Researcher: A lysine stands out at this site, lying on a target helix against a tyrosine and a phenylalanine of the binder. The target is an RGS domain-containing protein from Caenorhabditis: MVSFLCFCRSSAAVTPFEPLTAEAVREWAVNFDNLLNSKRGQKEFLSYLKKEHSECNFLFWQSVEKLKAESNQGTVKEMVHTIYHDFLAAEAVMQININATNQGIAREALGNPTPHAFDPVQQEIYGLMKRDSYGRYIRSDSYKELLASFEPEGTNSVTN

The starting design is a 67-residue minibinder: QDEERRRMVEAAERYVDNDDDDDDDEDFLYFFYLSNPSFFILYIYLQRYKAGGGDAAAARARIRAFA

Co-folded model of the target and the binder:
């Protein structure tokens, strides 16, 4: 484990090295929002998606979450531009697939950049992940091995 | 903070140079972005680079400009 990450001073509630429990990992499988409300859960989900080369939807989703939290107008404009060109433009390398209505909404965001410009697009991508890649993750060896790693007492089958 | 930024630059440059995805560098950059919202733009650029969206010289220039 990289000890530098153990000294991150961001917040105790969001530090990546707080002990994770089997109970917390089980909550991720209860519903998709539990996974997304966990910083460790998001990191593990992203790692899984990168292994299957399907991370573009989730990176887009995270980018819109950051955009919604931004209050500086100049930064908002820069973020909207970056998100559009990296995920939504016809030539985007990390292009996501969205319906025609949301393609129009996405294009209009460039002319009126706000923290909420991509909310409807994000909702479509959330639904796609919930219906598809989330289920694959929860059934994956990645999830099962992580869950199993947090039960050391459960592997002790004999006591005198 | 100056040491933390130096470590970020080194990790980002290794991330650009390394054909093999190094989990330690990916983890560090991810958690650095969690702690530093202004790093978000560079973080997304690096993900785009890995997906084939740029060249190494441009990526290194972007990293140096951020620091």

Modeller: Its second and third helices face a mostly helical surface that mixes charged, polar and hydrophobic side chains. All structures here are predictions, and the binding outcomes are computed from them rather than measured.

Researcher: The first step is Y15F, in the binder's first helix, where the tyrosine only grazes target K50. What happens?

Modeller: It is predicted to be harmless, with no real gain, so Y15 stays. F15 makes no lasting contact with the target, and the hydroxyl probably contributes little.

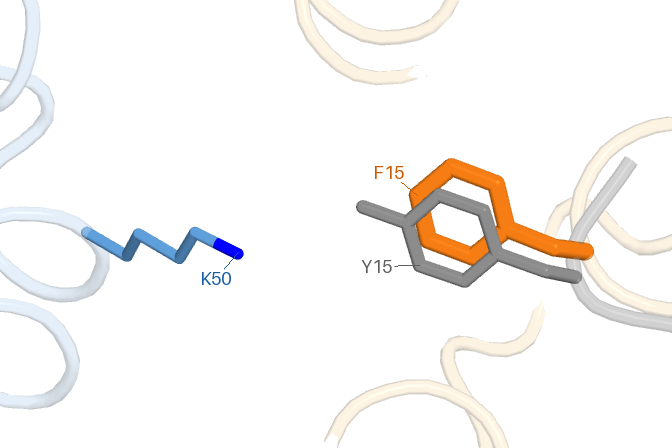
Y15F beside target K50, with the old side chain gray, the new one orange and target residues blue. Here and below, any dashes link polar atoms that lie close in one sampled model; some don't hold up in repeat predictions, and the text doesn't count them.

Researcher: In the second helix, binder Y33 rests against target K66. What about Y33R?

Modeller: Computed binding goes down, and the substitution is dropped. The model cannot place this variant reliably, so its contacts are unknown, but a positive charge beside K66 may be repelled.

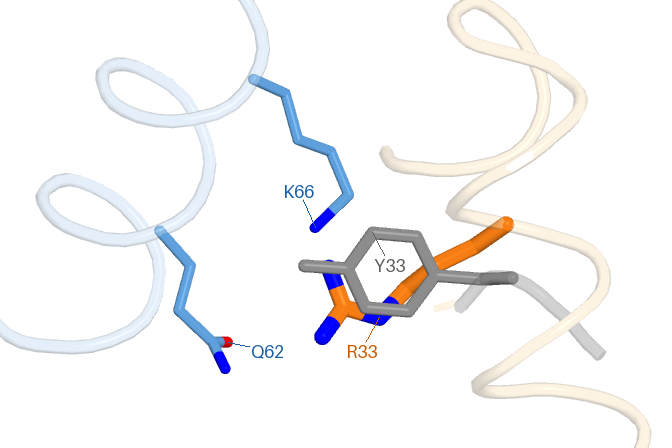
Y33R with target Q62 and K66.

Researcher: Binder F40, in the third helix, lies against target S63, K66 and M79. How does F40Y fare?

Modeller: It comes out behind in the prediction, so F40 stays. No dependable bound arrangement emerges. The only addition is a hydroxyl at the ring's tip, which might be crowded or lack a hydrogen-bond partner.

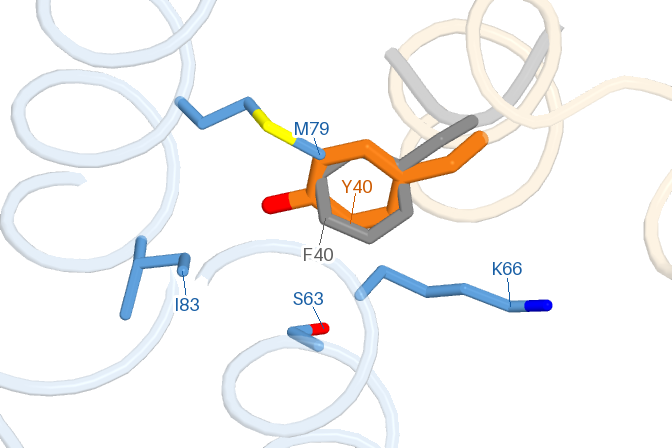
F40Y among target S63, K66, M79 and I83.

Researcher: Binder D27, in the second helix, touches target K43 and forms a salt bridge with it. What does D27W do?

Modeller: That design is less likely to bind, by the model, and is set aside. Its placement is uncertain, but a bulky, neutral ring cannot pair charges with K43, which could explain the loss.

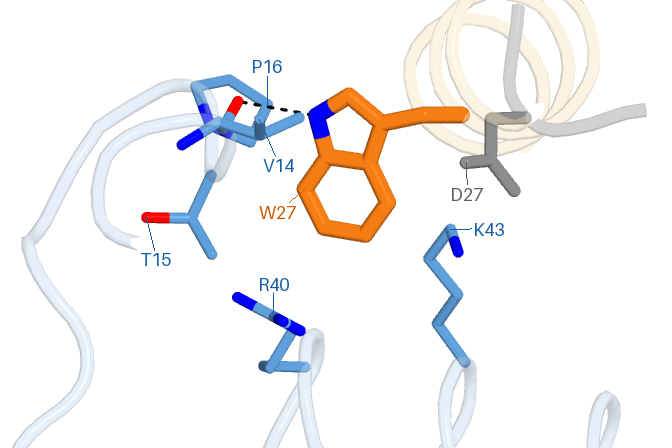
D27W with target V14, T15, P16, R40 and K43.

Researcher: Y43M replaces a tyrosine in the binder's third helix that just brushes target L46, K50 and L59. What follows?

Modeller: It is predicted to be harmful, and Y43 remains. The variant has no trustworthy position on the target, and such light original contacts do not readily explain the drop.

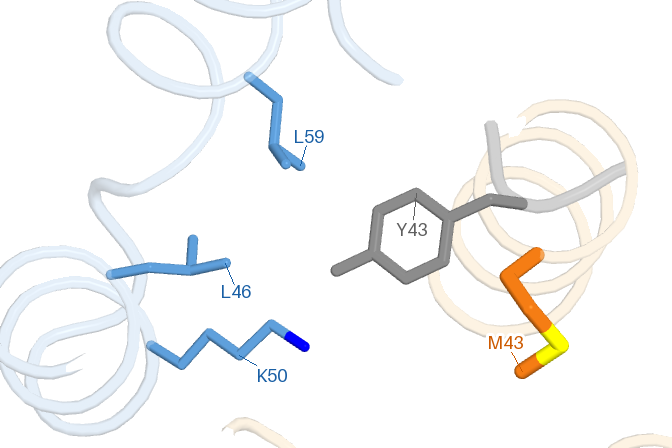
Y43M laid onto the earlier design's pose, with target L46, K50 and L59.

Researcher: Back at binder D27, the salt-bridge partner of target K43, what about D27E?

Modeller: It comes out about level in the prediction, so D27 is retained. E27 makes only glancing contact with K43. Taken with the tryptophan result, this suggests that a nearby negative charge may matter more than an exact salt bridge.

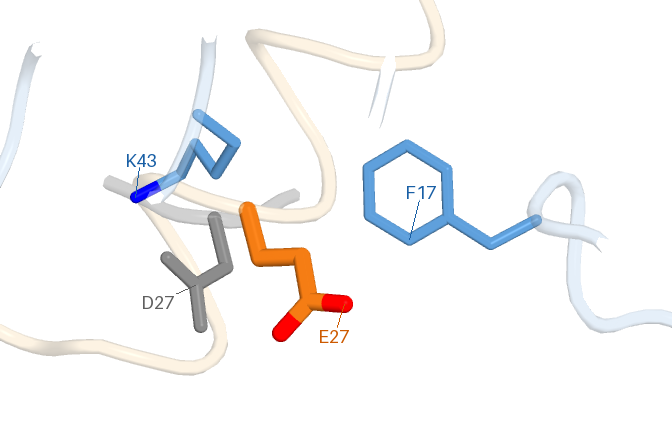
D27E near target F17 and K43.

Researcher: In the second helix, binder Y30 leans on target K43 and L46 and hydrogen-bonds to Q62. How does Y30E compare?

Modeller: Computed binding falls, and the tyrosine is kept. The new contacts cannot be read with confidence. Glutamate might attract the lysine, but it probably cannot replace a ring that covers nonpolar surface while holding a hydroxyl out to Q62.

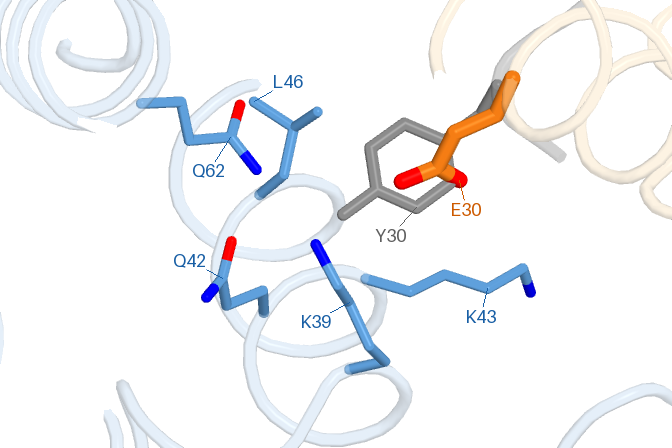
Y30E with target K39, Q42, K43, L46 and Q62.

Researcher: On the same helix, binder E26 lightly touches target K50. What is the effect of E26R?

Modeller: The variant comes out behind in the prediction and is not carried forward. How it would sit is unclear. Reversing the charge could turn attraction to K50 into repulsion, since charges interact even without close contact.

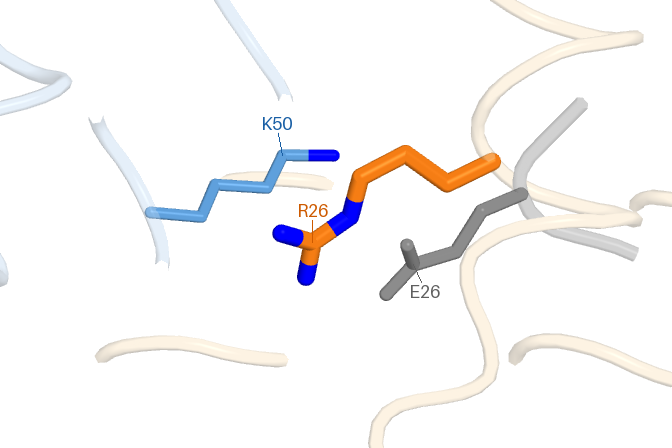
E26R beside target K50.

Researcher: Y33L changes the binder tyrosine that rests on target K66. How does it do?

Modeller: Computed binding goes up, making this the best design so far. L33 itself has no persistent target contact, but its binder neighbour L34 now settles against K66. A smaller, uncharged side chain at 33 may let the helix seat differently, without the charge that arginine brings.

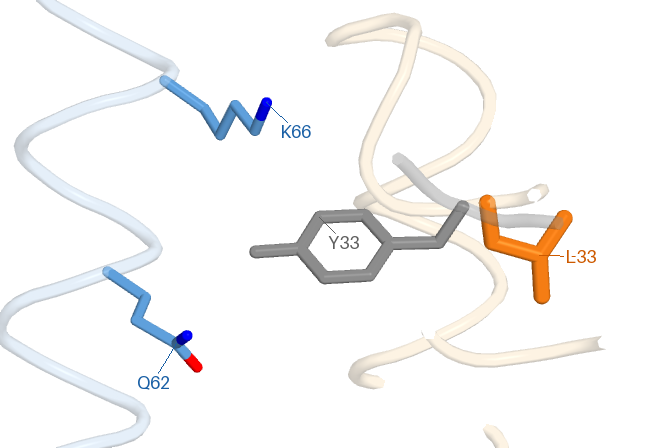
Y33L with target Q62 and K66.

Researcher: With L33 carried forward, binder F40 contacts target Q62, S63 and K66. What about F40M?

Modeller: By the model, it is far less likely to bind, so F40 stays. There is no reliable complex to inspect. Flexible methionine probably makes a poor substitute for a broad, rigid ring lying along those residues.

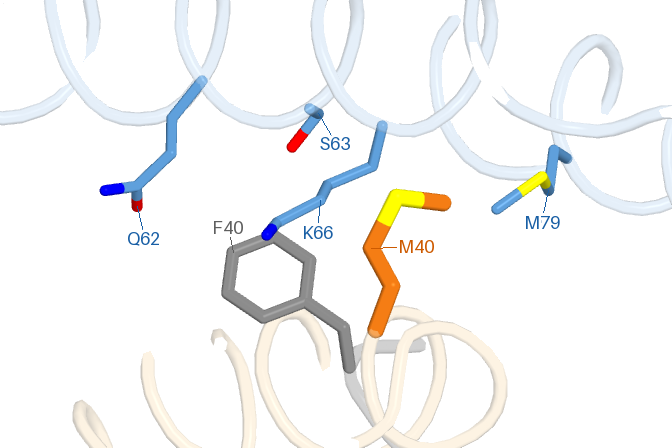
F40M among target Q62, S63, K66 and M79.

Researcher: Binder S38, early in the third helix, has no consistent contact with the target. And S38T?

Modeller: It is predicted to be harmful, and serine is kept. The variant's placement is unresolved, and contacts do not explain the result. Threonine's branch near the backbone might disturb the start of the helix.

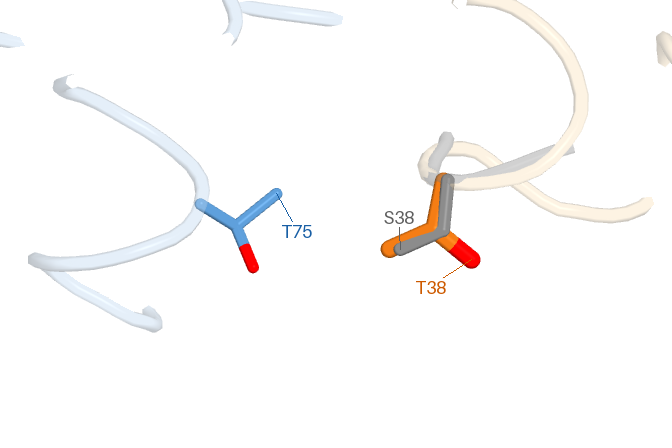
S38T near target T75.

Researcher: F40L puts leucine in place of the binder ring that meets target Q62, S63 and K66. What is the result?

Modeller: Computed binding goes down sharply, and the substitution is discarded. The model finds no convincing fit. Leucine is hydrophobic but has no flat face, so hydrophobicity alone seems insufficient here.

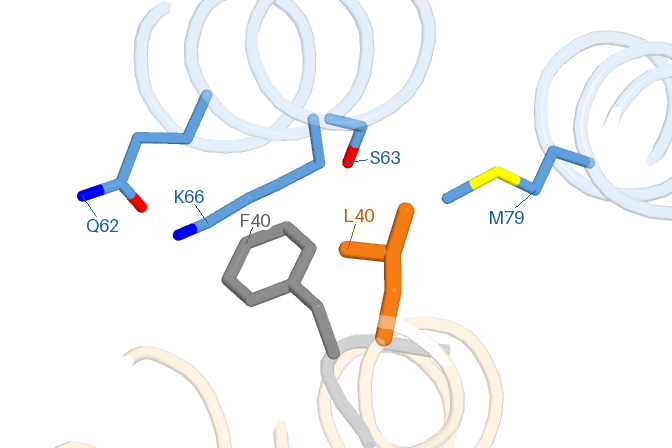
F40L with target Q62, S63, K66 and M79.

Researcher: Binder L34, in the second helix, touches target K66 and hydrogen-bonds to it through the backbone. What does L34E do?

Modeller: It comes out ahead in the prediction, and Y33L/L34E becomes the best design so far. E34 keeps the contact and the backbone hydrogen bond, while adding salt bridges to target K39 and K66. The gain probably comes from placing a negative charge within reach of both lysines.

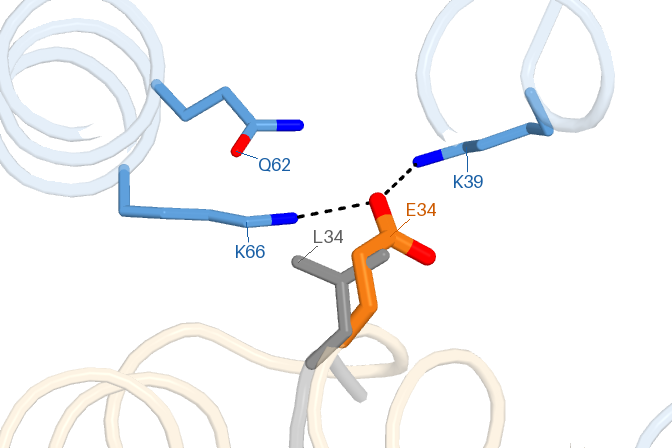
L34E with target K39, Q62 and K66.

Researcher: In that design, binder Y43 sits against target L46 and hydrogen-bonds to K50. How does Y43I fare?

Modeller: It falls far behind in the prediction, so Y43 stays. Its bound geometry is uncertain. Isoleucine, like methionine, lacks both the ring and the hydroxyl, which suggests that tyrosine is useful for reaching L46 and K50 together.

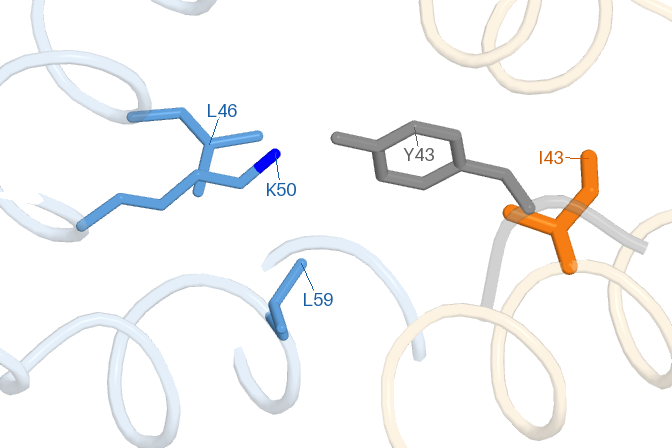
Y43I beside target L46, K50 and L59.

Researcher: Binder F40 still lies along target Q62, S63 and K66. What happens with F40I?

Modeller: It is predicted to be very harmful and is not kept. No well-defined complex results. Short, branched isoleucine presumably cannot cover the surface that the ring spans.

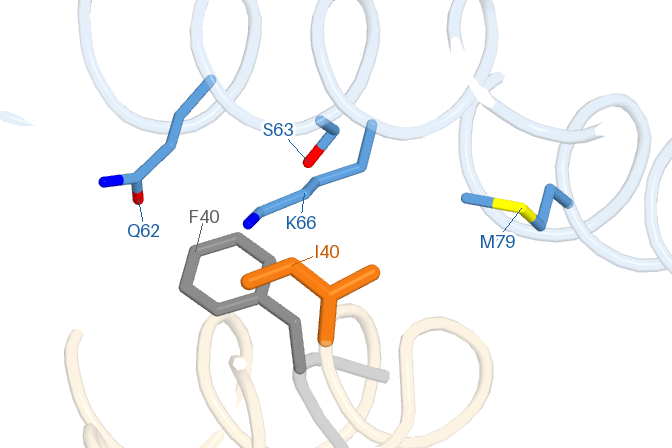
F40I among target Q62, S63, K66 and M79.

Researcher: Next along the third helix, binder I41 now only skims target M79. What about I41L?

Modeller: The design is more likely to bind, by the model, so L41 joins the best design so far. It nestles against target E78, M79 and T82. Leucine is the same size as isoleucine but branches farther from the backbone, which may put its bulk closer to this patch.

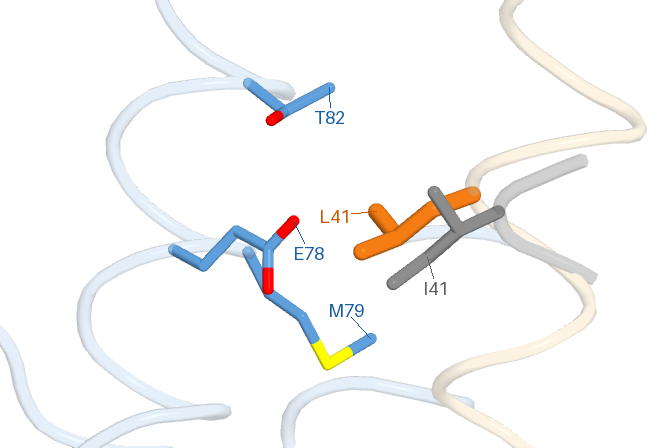
I41L with target E78, M79 and T82.

Researcher: On the Y33L/L34E/I41L background, F40W replaces the binder phenylalanine touching target Q62, S63 and K66. How does this step turn out?

Modeller: It is predicted to be helpful and is kept. W40 preserves those contacts and adds a hydrogen bond to S63, although binder R48 loses a contact with target M94. Tryptophan offers the flat face that methionine, leucine and isoleucine lack, and its ring NH may be better placed for bonding than tyrosine's hydroxyl. That comparison is tentative, because F40Y is made on the starting design.

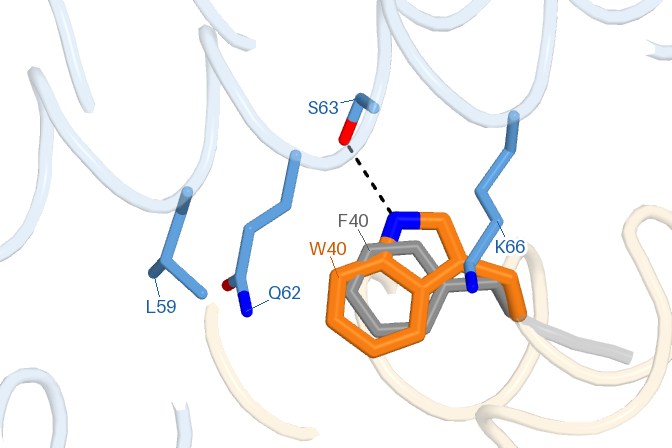
F40W with target L59, Q62, S63 and K66.

Researcher: Which design is best overall?

Modeller: Y33L/L34E/F40W/I41L, which comes out far ahead of the start in the prediction and has a confidently modelled interface. Its sequence is: QDEERRRMVEAAERYVDNDDDDDDDEDFLYFFLESNPSFWLLYIYLQRYKAGGGDAAAARARIRAFA

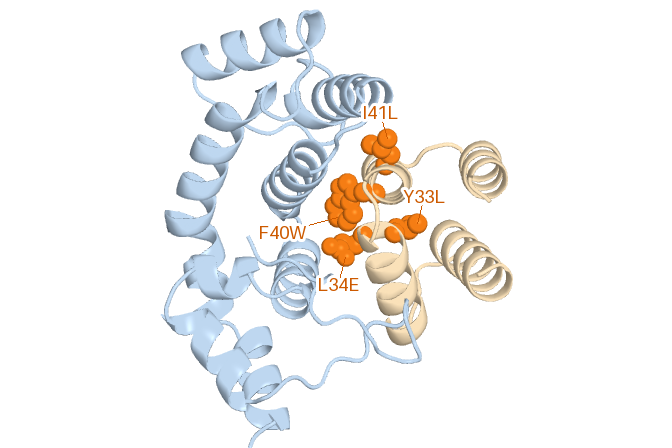
The whole final complex, with the target pale blue, the binder pale orange and the side chains of Y33L/L34E/F40W/I41L as orange spheres.

Researcher: So what does this target want from a binder?

Modeller: On the binder's second helix, the predictions favor acids facing the target's lysines: aspartate or glutamate at 27 near K43, and glutamate at 34 bridging K39 and K66. An acid does not suit every such position, since binder 30 does better as tyrosine, which covers target K43 and L46 and bonds to Q62. At binder 33 they favor leucine, apparently for an indirect effect.

On the third helix, they favor a broad aromatic ring at 40, ideally tryptophan, against target Q62, S63 and K66. Leucine suits 41, beside target E78, M79 and T82, and tyrosine suits 43, reaching target L46 and K50.

Other binder residues complete the modelled interface, though no step tests them. F31 meets target K39, R40 and K43, P37 touches target M79, and I44 lies against target L59 and F87. Binder Q47 hydrogen-bonds to target K50, and binder R48 forms a salt bridge with target D86.

As for what to avoid in the binder, the predictions disfavor arginine at 26 or 33 near the target's lysines, tryptophan at 27, threonine at 38 and tyrosine at 40. The largest computed losses come from replacing the ring at 40 or 43 with a non-aromatic side chain, even a hydrophobic one.